# Nanobody substitutions against a DUF2249 domain

The target is a DUF2249 domain-containing protein from Actinomycetota.

Target sequence: MSDATPIPLPESRGCGCSTPATGVPELDARLLPRAVRHAAVLGAFDAVPAGGALDLVTPHRPTPLLRQIAAKLDGQVSVVELEHGADEWRGRITREAVAG

Starting nanobody, numbered sequentially along the chain: QVQLQESGGGLVQAGGSLRLSCAVSGSFRSILATDWYRQAPGKQRELVASLEGGGDTEYADSVKGRFTITRDNAKNTVYLQMNSLKPEDTAVYYCHAMIDTGPPPYRLEFYWGQGTQVTVSS

Predicted complex (target, then binder):
Amino acid sequence: MSDATPIPLPESRGCGCSTPATGVPELDARLLPRAVRHAAVLGAFDAVPAGGALDLVTPHRPTPLLRQIAAKLDGQVSVVELEHGADEWRGRITREAVAG
Amino acid sequence: QVQLQESGGGLVQAGGSLRLSCAVSGSFRSILATDWYRQAPGKQRELVASLEGGGDTEYADSVKGRFTITRDNAKNTVYLQMNSLKPEDTAVYYCHAMIDTGPPPYRLEFYWGQGTQVTVSS
Repeated sequence: MSDATPIPLPESRGCGCSTPATGVPELDARLLPRAVRHAAVLGAFDAVPAGGALDLVTPHRPTPLLRQIAAKLDGQVSVVELEHGADEWRGRITREAVAG
Repeated sequence: QVQLQESGGGLVQAGGSLRLSCAVSGSFRSILATDWYRQAPGKQRELVASLEGGGDTEYADSVKGRFTITRDNAKNTVYLQMNSLKPEDTAVYYCHAMIDTGPPPYRLEFYWGQGTQVTVSS
């Protein structure tokens, strides 16, 4: 229930997250220590509601991570590659709405 | 649309062998990775073997040395060779693939096969 706050602020304050102008949050995993990167991305994606998305930035296509997410959600995830460069991969990972 | 078709399951005596196949058909640019999972009645689905496009493989500890995942790129088919089978290998085996669909909309897609039953008797 959002009765206590009629309209949330457009951007979160004081956190390490980034919210692009389009409203899809972005996580740049290149900024994370390699040892925690995998767990941090999985945790961030758990916060994404059904029908929502997360933009993930990594040095290279994170195939093991994407397979782990897809297997966990029984294929109810989609990925669009937004950028696939030499040292930057950017993908929009969408949690599909649960079929009725 | 992409479809995964498993085959090669069946009934086998302990100590025997089976080879499962997962044929990938449809419209796509490439198969980026393929996994085999299995699920026994009343248990959670578990990863058995995985194969990435670069050739890297991984196996569950319970099957190392007995199972081998391979692929035939010309046929878009991934195999699971299962040797020295044990009753505890009894499960439905599922193929799971990560597919690069190619040009627009530039999607990476994930598909499950329908499953193939493997039953290992004493």

All structures and outcomes here came from computational prediction, and real binding may differ.

## CDR2, CDR3 and the target's strand

The first mutant combined L51F, E52R and L108V. Binder Leu51 grazed target Arg67, while Glu52 formed a salt bridge with that arginine and rested on target Pro64. Leu108 lay against target Val79 and Glu81, with a backbone hydrogen bond to Val79. Carrying these substitutions, the binder was predicted to be greatly impaired relative to the template, the best design so far. No reliable pose emerged. Placing an arginine opposite Arg67 probably caused repulsion, though the other changes may have contributed.

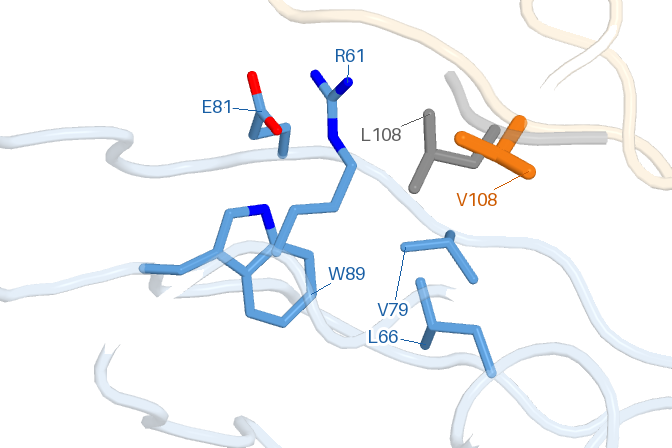
L108V among target Arg61, Leu66, Val79, Glu81 and Trp89, with the old side chain gray, the new one orange and the target blue. Each close-up shows one of several predicted models, with close polar atoms joined by dashes; the text follows the consensus of the predictions, so the two can differ.

Next came E52D, Y106H and L108K, again replacing Glu52 and Leu108, along with Tyr106, whose backbone bonded to that of target Glu81. Adding them was expected to make binding much weaker. The complex could not be placed confidently. Aspartate may have reached Arg67 poorly, and lysine may have suited the nonpolar Val79 badly.

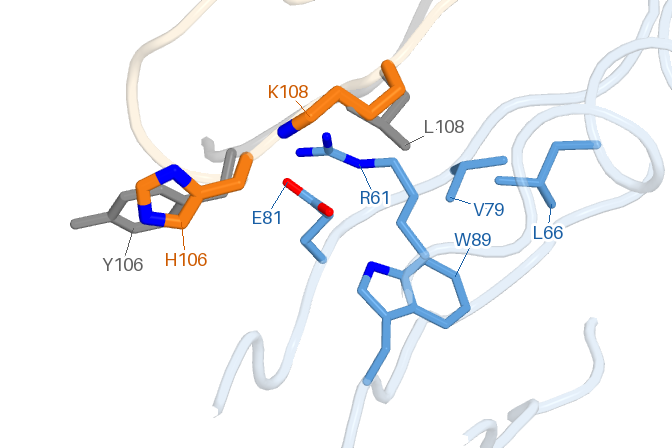
L108K and Y106H laid onto the earlier pose, near target Arg61, Val79 and Glu81.

D100I, P105Q and L108G replaced an aspartate close to the like-charged target Glu81, a proline brushing target Val80, and the leucine over Val79. This mutant was predicted to bind far less tightly than the template. With no dependable pose, I can only infer that losing the leucine side chain outweighed any relief from charge repulsion.

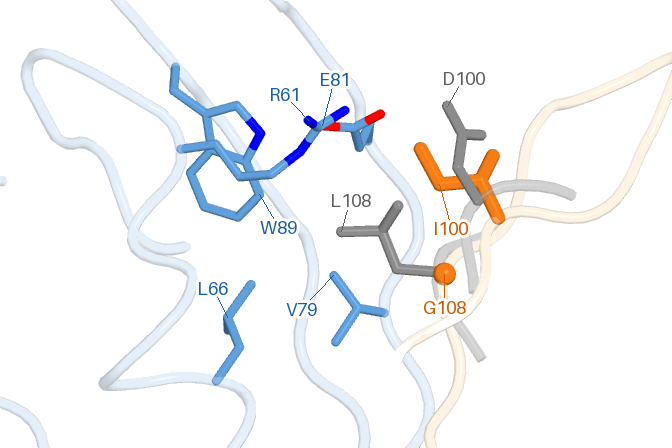
L108G and D100I laid onto the earlier pose, near target Leu66, Val79 and Glu81.

T34P, S50R and Y106L changed two residues at the fringe of target Arg67, plus the tyrosine bonded to target Glu81. Predicted binding fell steeply against the template. The pose was again uncertain. Proline could have distorted the end of CDR1, and the new arginine could have repelled Arg67.

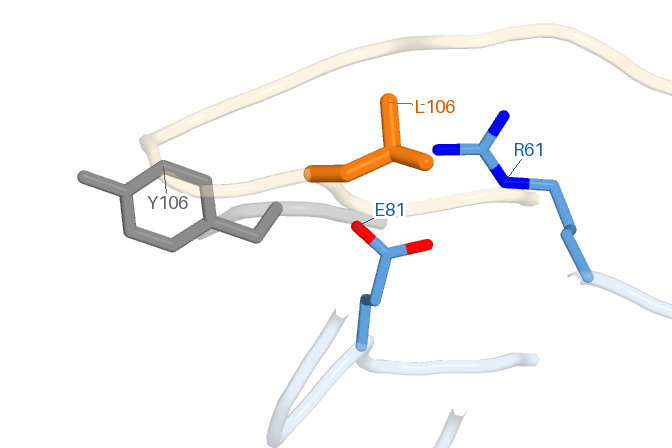
Y106L beside target Arg61 and Glu81.

## Around target Arg67 and along CDR3

A33E replaced an alanine lying against target Arg67, and came with Y106W and L108F opposite the target's strand. These substitutions sharply reduced predicted affinity. Glu33 touched target Thr63 and paired with Arg67, but binder Glu52 lost its own salt bridge and bonded to Thr63 instead. Trp106 and Phe108 kept their backbone bonds, and Phe108 also reached target Arg61 and Leu66. An extra acid may have crowded the Arg67 site, although no single change could be blamed.

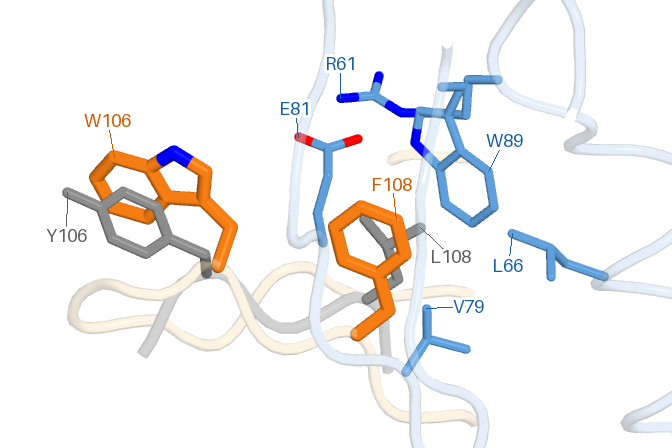
L108F and Y106W near target Arg61, Leu66, Val79 and Glu81.

A33S changed only that alanine beside target Arg67. Carrying it, the binder was essentially unchanged in predicted binding. Ser33 skimmed target Thr63, binder Glu52 traded its salt bridge for contact with Thr63, and Met98 slipped off Arg67. The contacts did not explain the neutral result, but a small side chain appeared tolerable here.

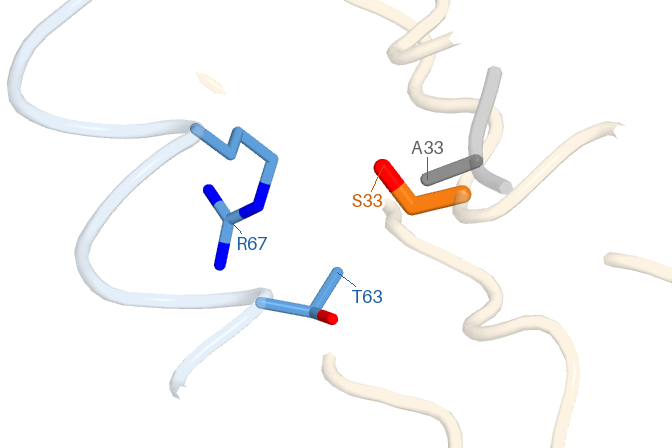
A33S between target Thr63 and Arg67.

R107T, L108F and E109K covered a continuous stretch of CDR3. Arg107 had lightly touched target Ser78, Val79 and Val80, Leu108 had covered Val79 and Glu81, and Glu109 had no consistent partner. Adding the three was expected to tighten binding, and this mutant became the template. Phe108 kept the backbone bond and extended to target Arg61, Lys109 settled against Ser78, and Thr107 stayed peripheral. Broader coverage of the strand plausibly helped, but L108F had also appeared in a poor mutant and could not take sole credit.

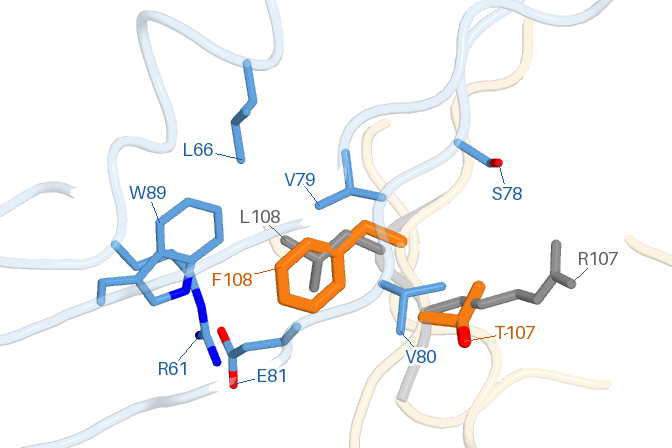
L108F and R107T along target Ser78, Val79, Val80 and Glu81.

D35Y replaced a CDR1 aspartate that formed a salt bridge with target Arg67. The mutant was predicted to bind much less tightly than the template. Tyr35 lay against the arginine without matching its charge, binder Ala33 lost Arg67, and Phe110 lost both Arg67 and target Val79. A compact acid apparently suited this spot better than a bulky ring.

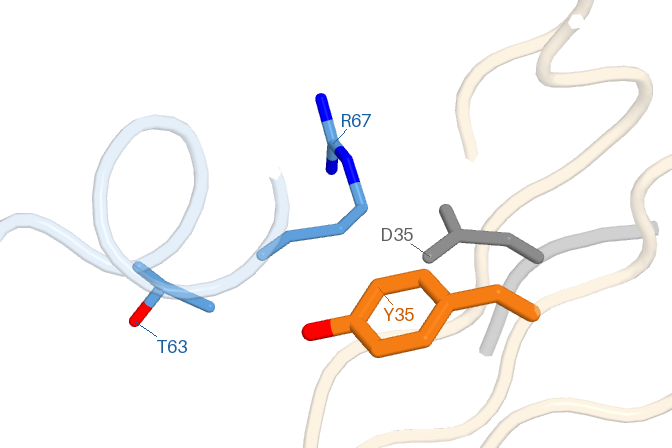
D35Y beside target Thr63 and Arg67.

Y106P altered the residue that leaned on target Glu81 and bonded to its backbone. Predicted binding rose relative to the template, and the proline was carried forward. Both interactions persisted, so the contacts offered no explanation. Proline cannot donate a backbone hydrogen bond, but its carbonyl can accept one, and its ring may have held the loop in a suitable shape.

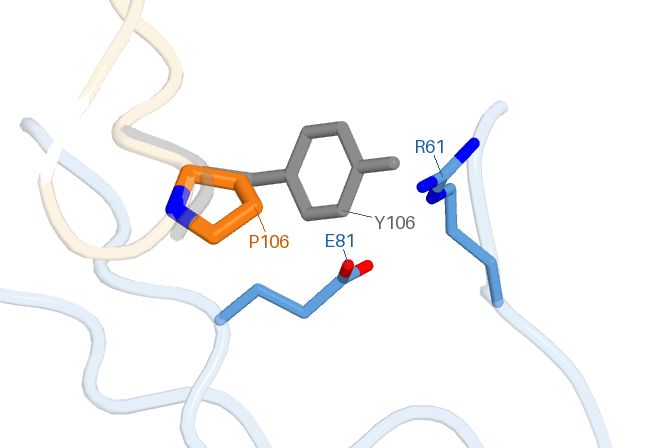
Y106P beside target Arg61 and Glu81.

A33Y, D35E and E52L all replaced neighbors of target Arg67: the alanine against it and both acids paired with it. Glu52 had also touched target Thr63 and Pro64. The substitutions reduced predicted affinity. Tyr33 contacted Thr63 and Arg67, Glu35 kept its salt bridge, and binder Glu58 gained one. However, Leu52 only grazed Thr63, and Met98 lost Thr63 and Arg67. The new contacts probably failed to repay that disturbance.

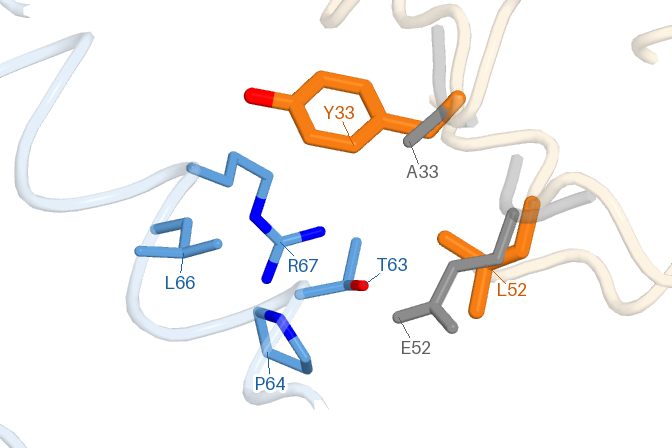
A33Y and E52L around target Thr63, Pro64, Leu66 and Arg67.

T34V, P104G and P105I changed a threonine marginally touching target Arg67, a proline with no steady partner, and a proline resting on target Val80. Carrying them, the binder was improved in predicted binding and became the template. Ile105 stayed on Val80, Val34 and Gly104 made no lasting target contact, and binder Ser50 lost a hydrogen bond to Arg67. These contacts did not account for the gain. Perhaps the loop relaxed, or isoleucine fitted Val80 more snugly.

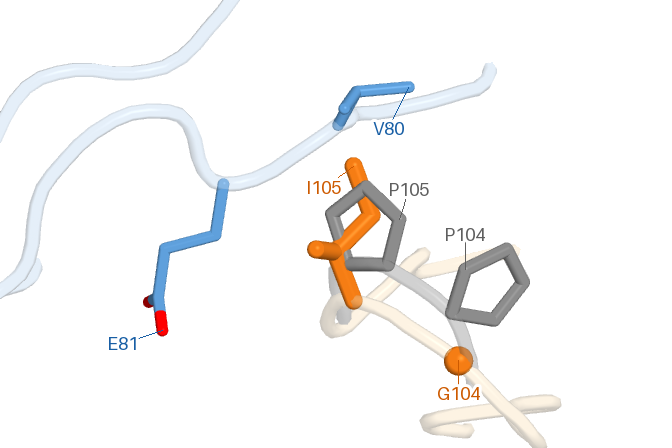
P105I and P104G near target Val80 and Glu81.

## The helix face and the neighboring strand

E52L, M98H and P106A replaced the glutamate paired with target Arg67, a methionine spanning target Thr63, Leu66 and Arg67, and the proline at target Glu81. Adding them was expected to weaken binding greatly. Leu52 and His98 touched only Arg67, while Ala106 preserved the proline's contacts. Lost charge pairing and poorer coverage of the helix were the likely costs.

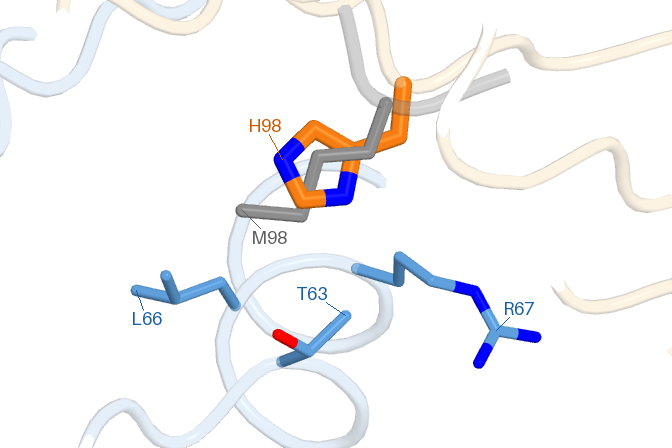
M98H against target Thr63, Leu66 and Arg67.

L32G, E52Q and I105Y changed a leucine brushing target Arg61, the same glutamate, and the isoleucine on target Val80. This mutant was predicted to bind far less tightly than the template. Gly32 made no steady contact, and Gln52 retained only target Thr63. Tyr105 added target Leu82, but binder Lys109 left target Ser78. Since glutamine resembles glutamate in shape, the missing charge may have mattered, though it was not tested alone.

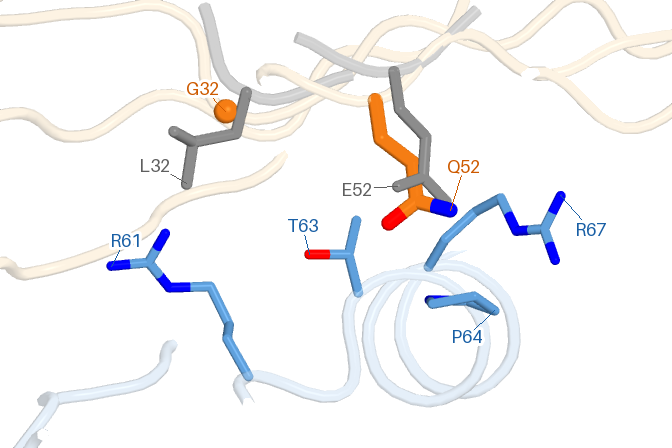
E52Q and L32G near target Arg61, Thr63, Pro64 and Arg67.

S50E, M98F and P106K replaced the serine at the edge of target Arg67, the methionine on the helix, and the proline at target Glu81. Predicted binding dropped heavily against the template. Glu50 touched Arg67 without forming a salt bridge, and Phe98 met the same residues as methionine had. Lys106 kept the backbone bond but approached the positive target Arg61. That repulsion, or crowding around Arg67, may have been responsible.

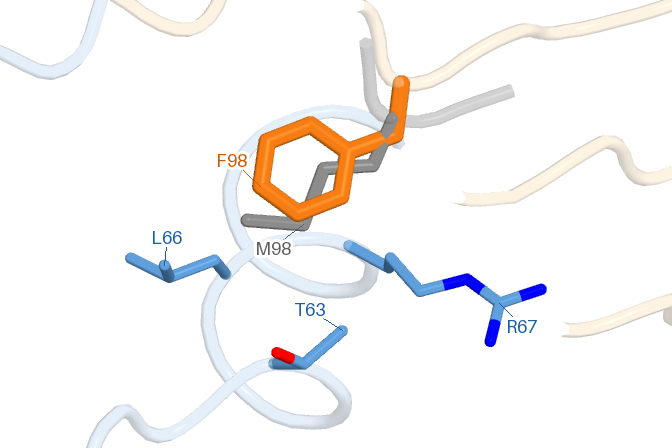
M98F against target Thr63, Leu66 and Arg67.

L32Y, F108V and F110V changed the leucine near target Arg61 and both CDR3 phenylalanines. Phe108 had covered target Arg61, Val79 and Glu81, while Phe110 had bridged helix and strand through target Leu66, Arg67, Ala70, Val77 and Val79. The substitutions greatly reduced predicted affinity. No trustworthy pose remained, probably because valines were too small to cover this largely nonpolar surface.

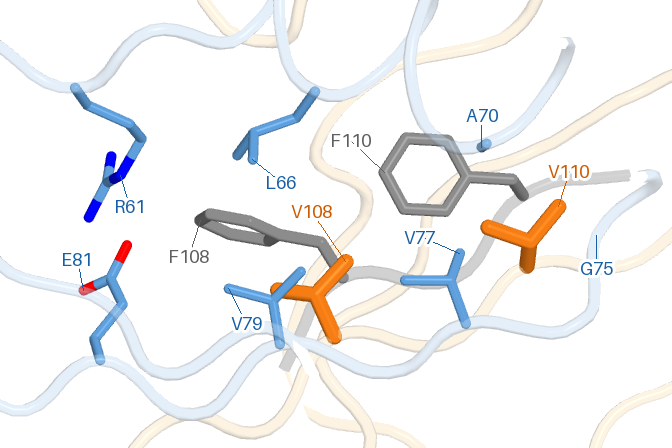
F110V and F108V near target Leu66, Ala70, Val77 and Val79.

D35E, M98E and P106N altered the aspartate paired with target Arg67, the methionine over target Leu66, and the proline at target Glu81. Carrying them, the binder was severely impaired in predicted binding. Glu35 and Asn106 retained their predecessors' contacts, but Glu98 left the helix to pair with target Arg61. Binder Arg45 lost its salt bridge to target Asp74, and His96 lost target Ala71. A charge at position 98 may have pulled the interface out of alignment.

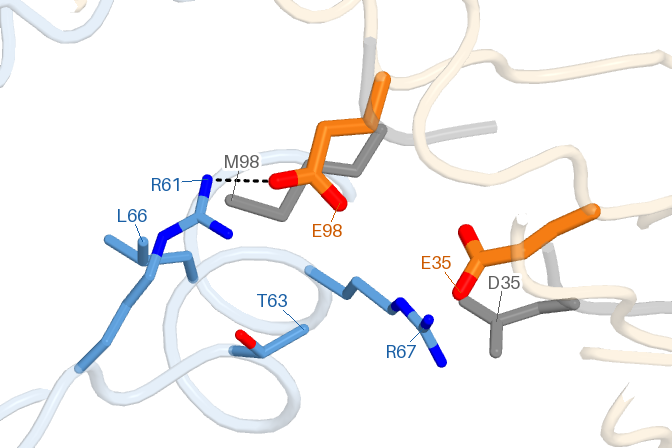
M98E and D35E near target Arg61, Thr63, Leu66 and Arg67.

M98L changed only the methionine lying across target Thr63, Leu66 and Arg67. Adding it was expected to make binding much weaker. Leu98 made just glancing contact with Thr63 and Leu66, and the salt bridges from binder Arg45 and Glu52 disappeared. Hydrophobicity alone seemed insufficient. Methionine's long, flexible, unbranched chain probably fitted in a way that neither leucine nor the earlier replacements reproduced.

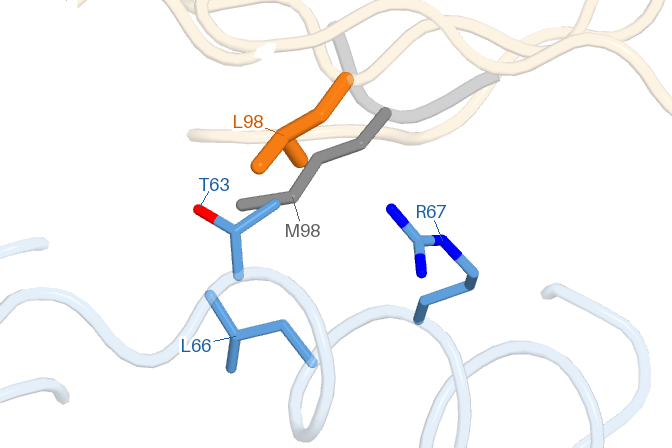
M98L against target Thr63, Leu66 and Arg67.

F108W enlarged the ring resting on target Arg61, Val79 and Glu81. The mutant was predicted to bind far less tightly than the template. Trp108 kept those contacts and the backbone bond and added target Leu66 and Trp89, while binder Asp35 lost its close packing on target Arg67. The longer contact list did not explain the loss, but the indole may have been too large to seat without strain.

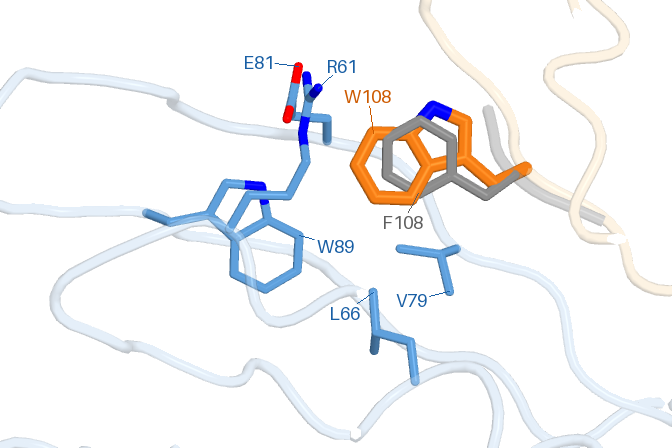
F108W among target Arg61, Leu66, Val79, Glu81 and Trp89.

D35E, S50I and T107N replaced the aspartate paired with target Arg67, the serine near it, and a threonine skimming target Val79 and Val80. Predicted binding went down against the template. Glu35 kept the salt bridge, Ile50 pressed against Arg67, and Asn107 remained peripheral. Binder Met98 lost Arg67, Glu52 lost target Thr63, and His96 lost target Ala71. Added bulk around the arginine may have displaced these neighbors.

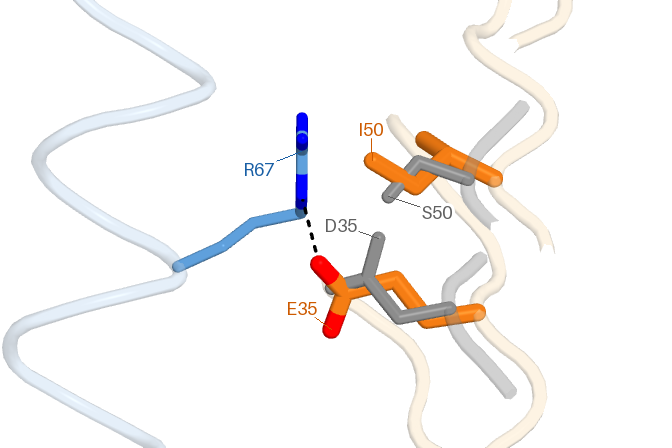
D35E and S50I beside target Arg67.

## The whole interface

The best design carried T34V, P104G, P105I, Y106P, R107T, L108F and E109K. It had a confidently modelled interface and was predicted to bind far better than the starting nanobody.

Final sequence: QVQLQESGGGLVQAGGSLRLSCAVSGSFRSILAVDWYRQAPGKQRELVASLEGGGDTEYADSVKGRFTITRDNAKNTVYLQMNSLKPEDTAVYYCHAMIDTGPGIPTFKFYWGQGTQVTVSS

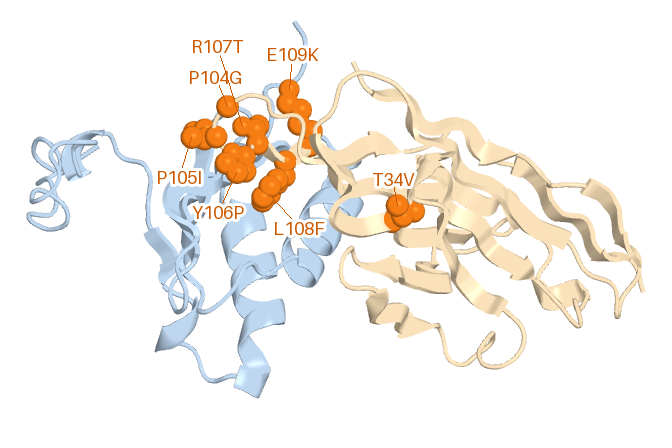
The final complex, with the target pale blue, the binder pale orange and the side chains differing from the start as orange spheres.

On the target's helix, the predictions favored flanking Arg67 with binder Asp35 and Glu52, keeping positions 33 and 50 small, and laying Met98 across Thr63, Leu66 and Arg67. Binder Phe110 joined helix and strand, while the framework supplied Arg45 opposite target Asp74 and Tyr37 and Trp112 against target Ala71.

Along the strand, they favored backbone bonds from binder Phe108 to target Val79 and from Pro106 to target Glu81. Ile105 on target Val80 and Lys109 on target Ser78 completed this edge, though both arrived with other changes.

The clearest things to avoid, each tested alone, were tyrosine at binder position 35, leucine at 98 and tryptophan at 108. Combined mutants also argued against replacing Glu52, shrinking the phenylalanines, crowding target Arg67, or placing positive charge near it or Arg61.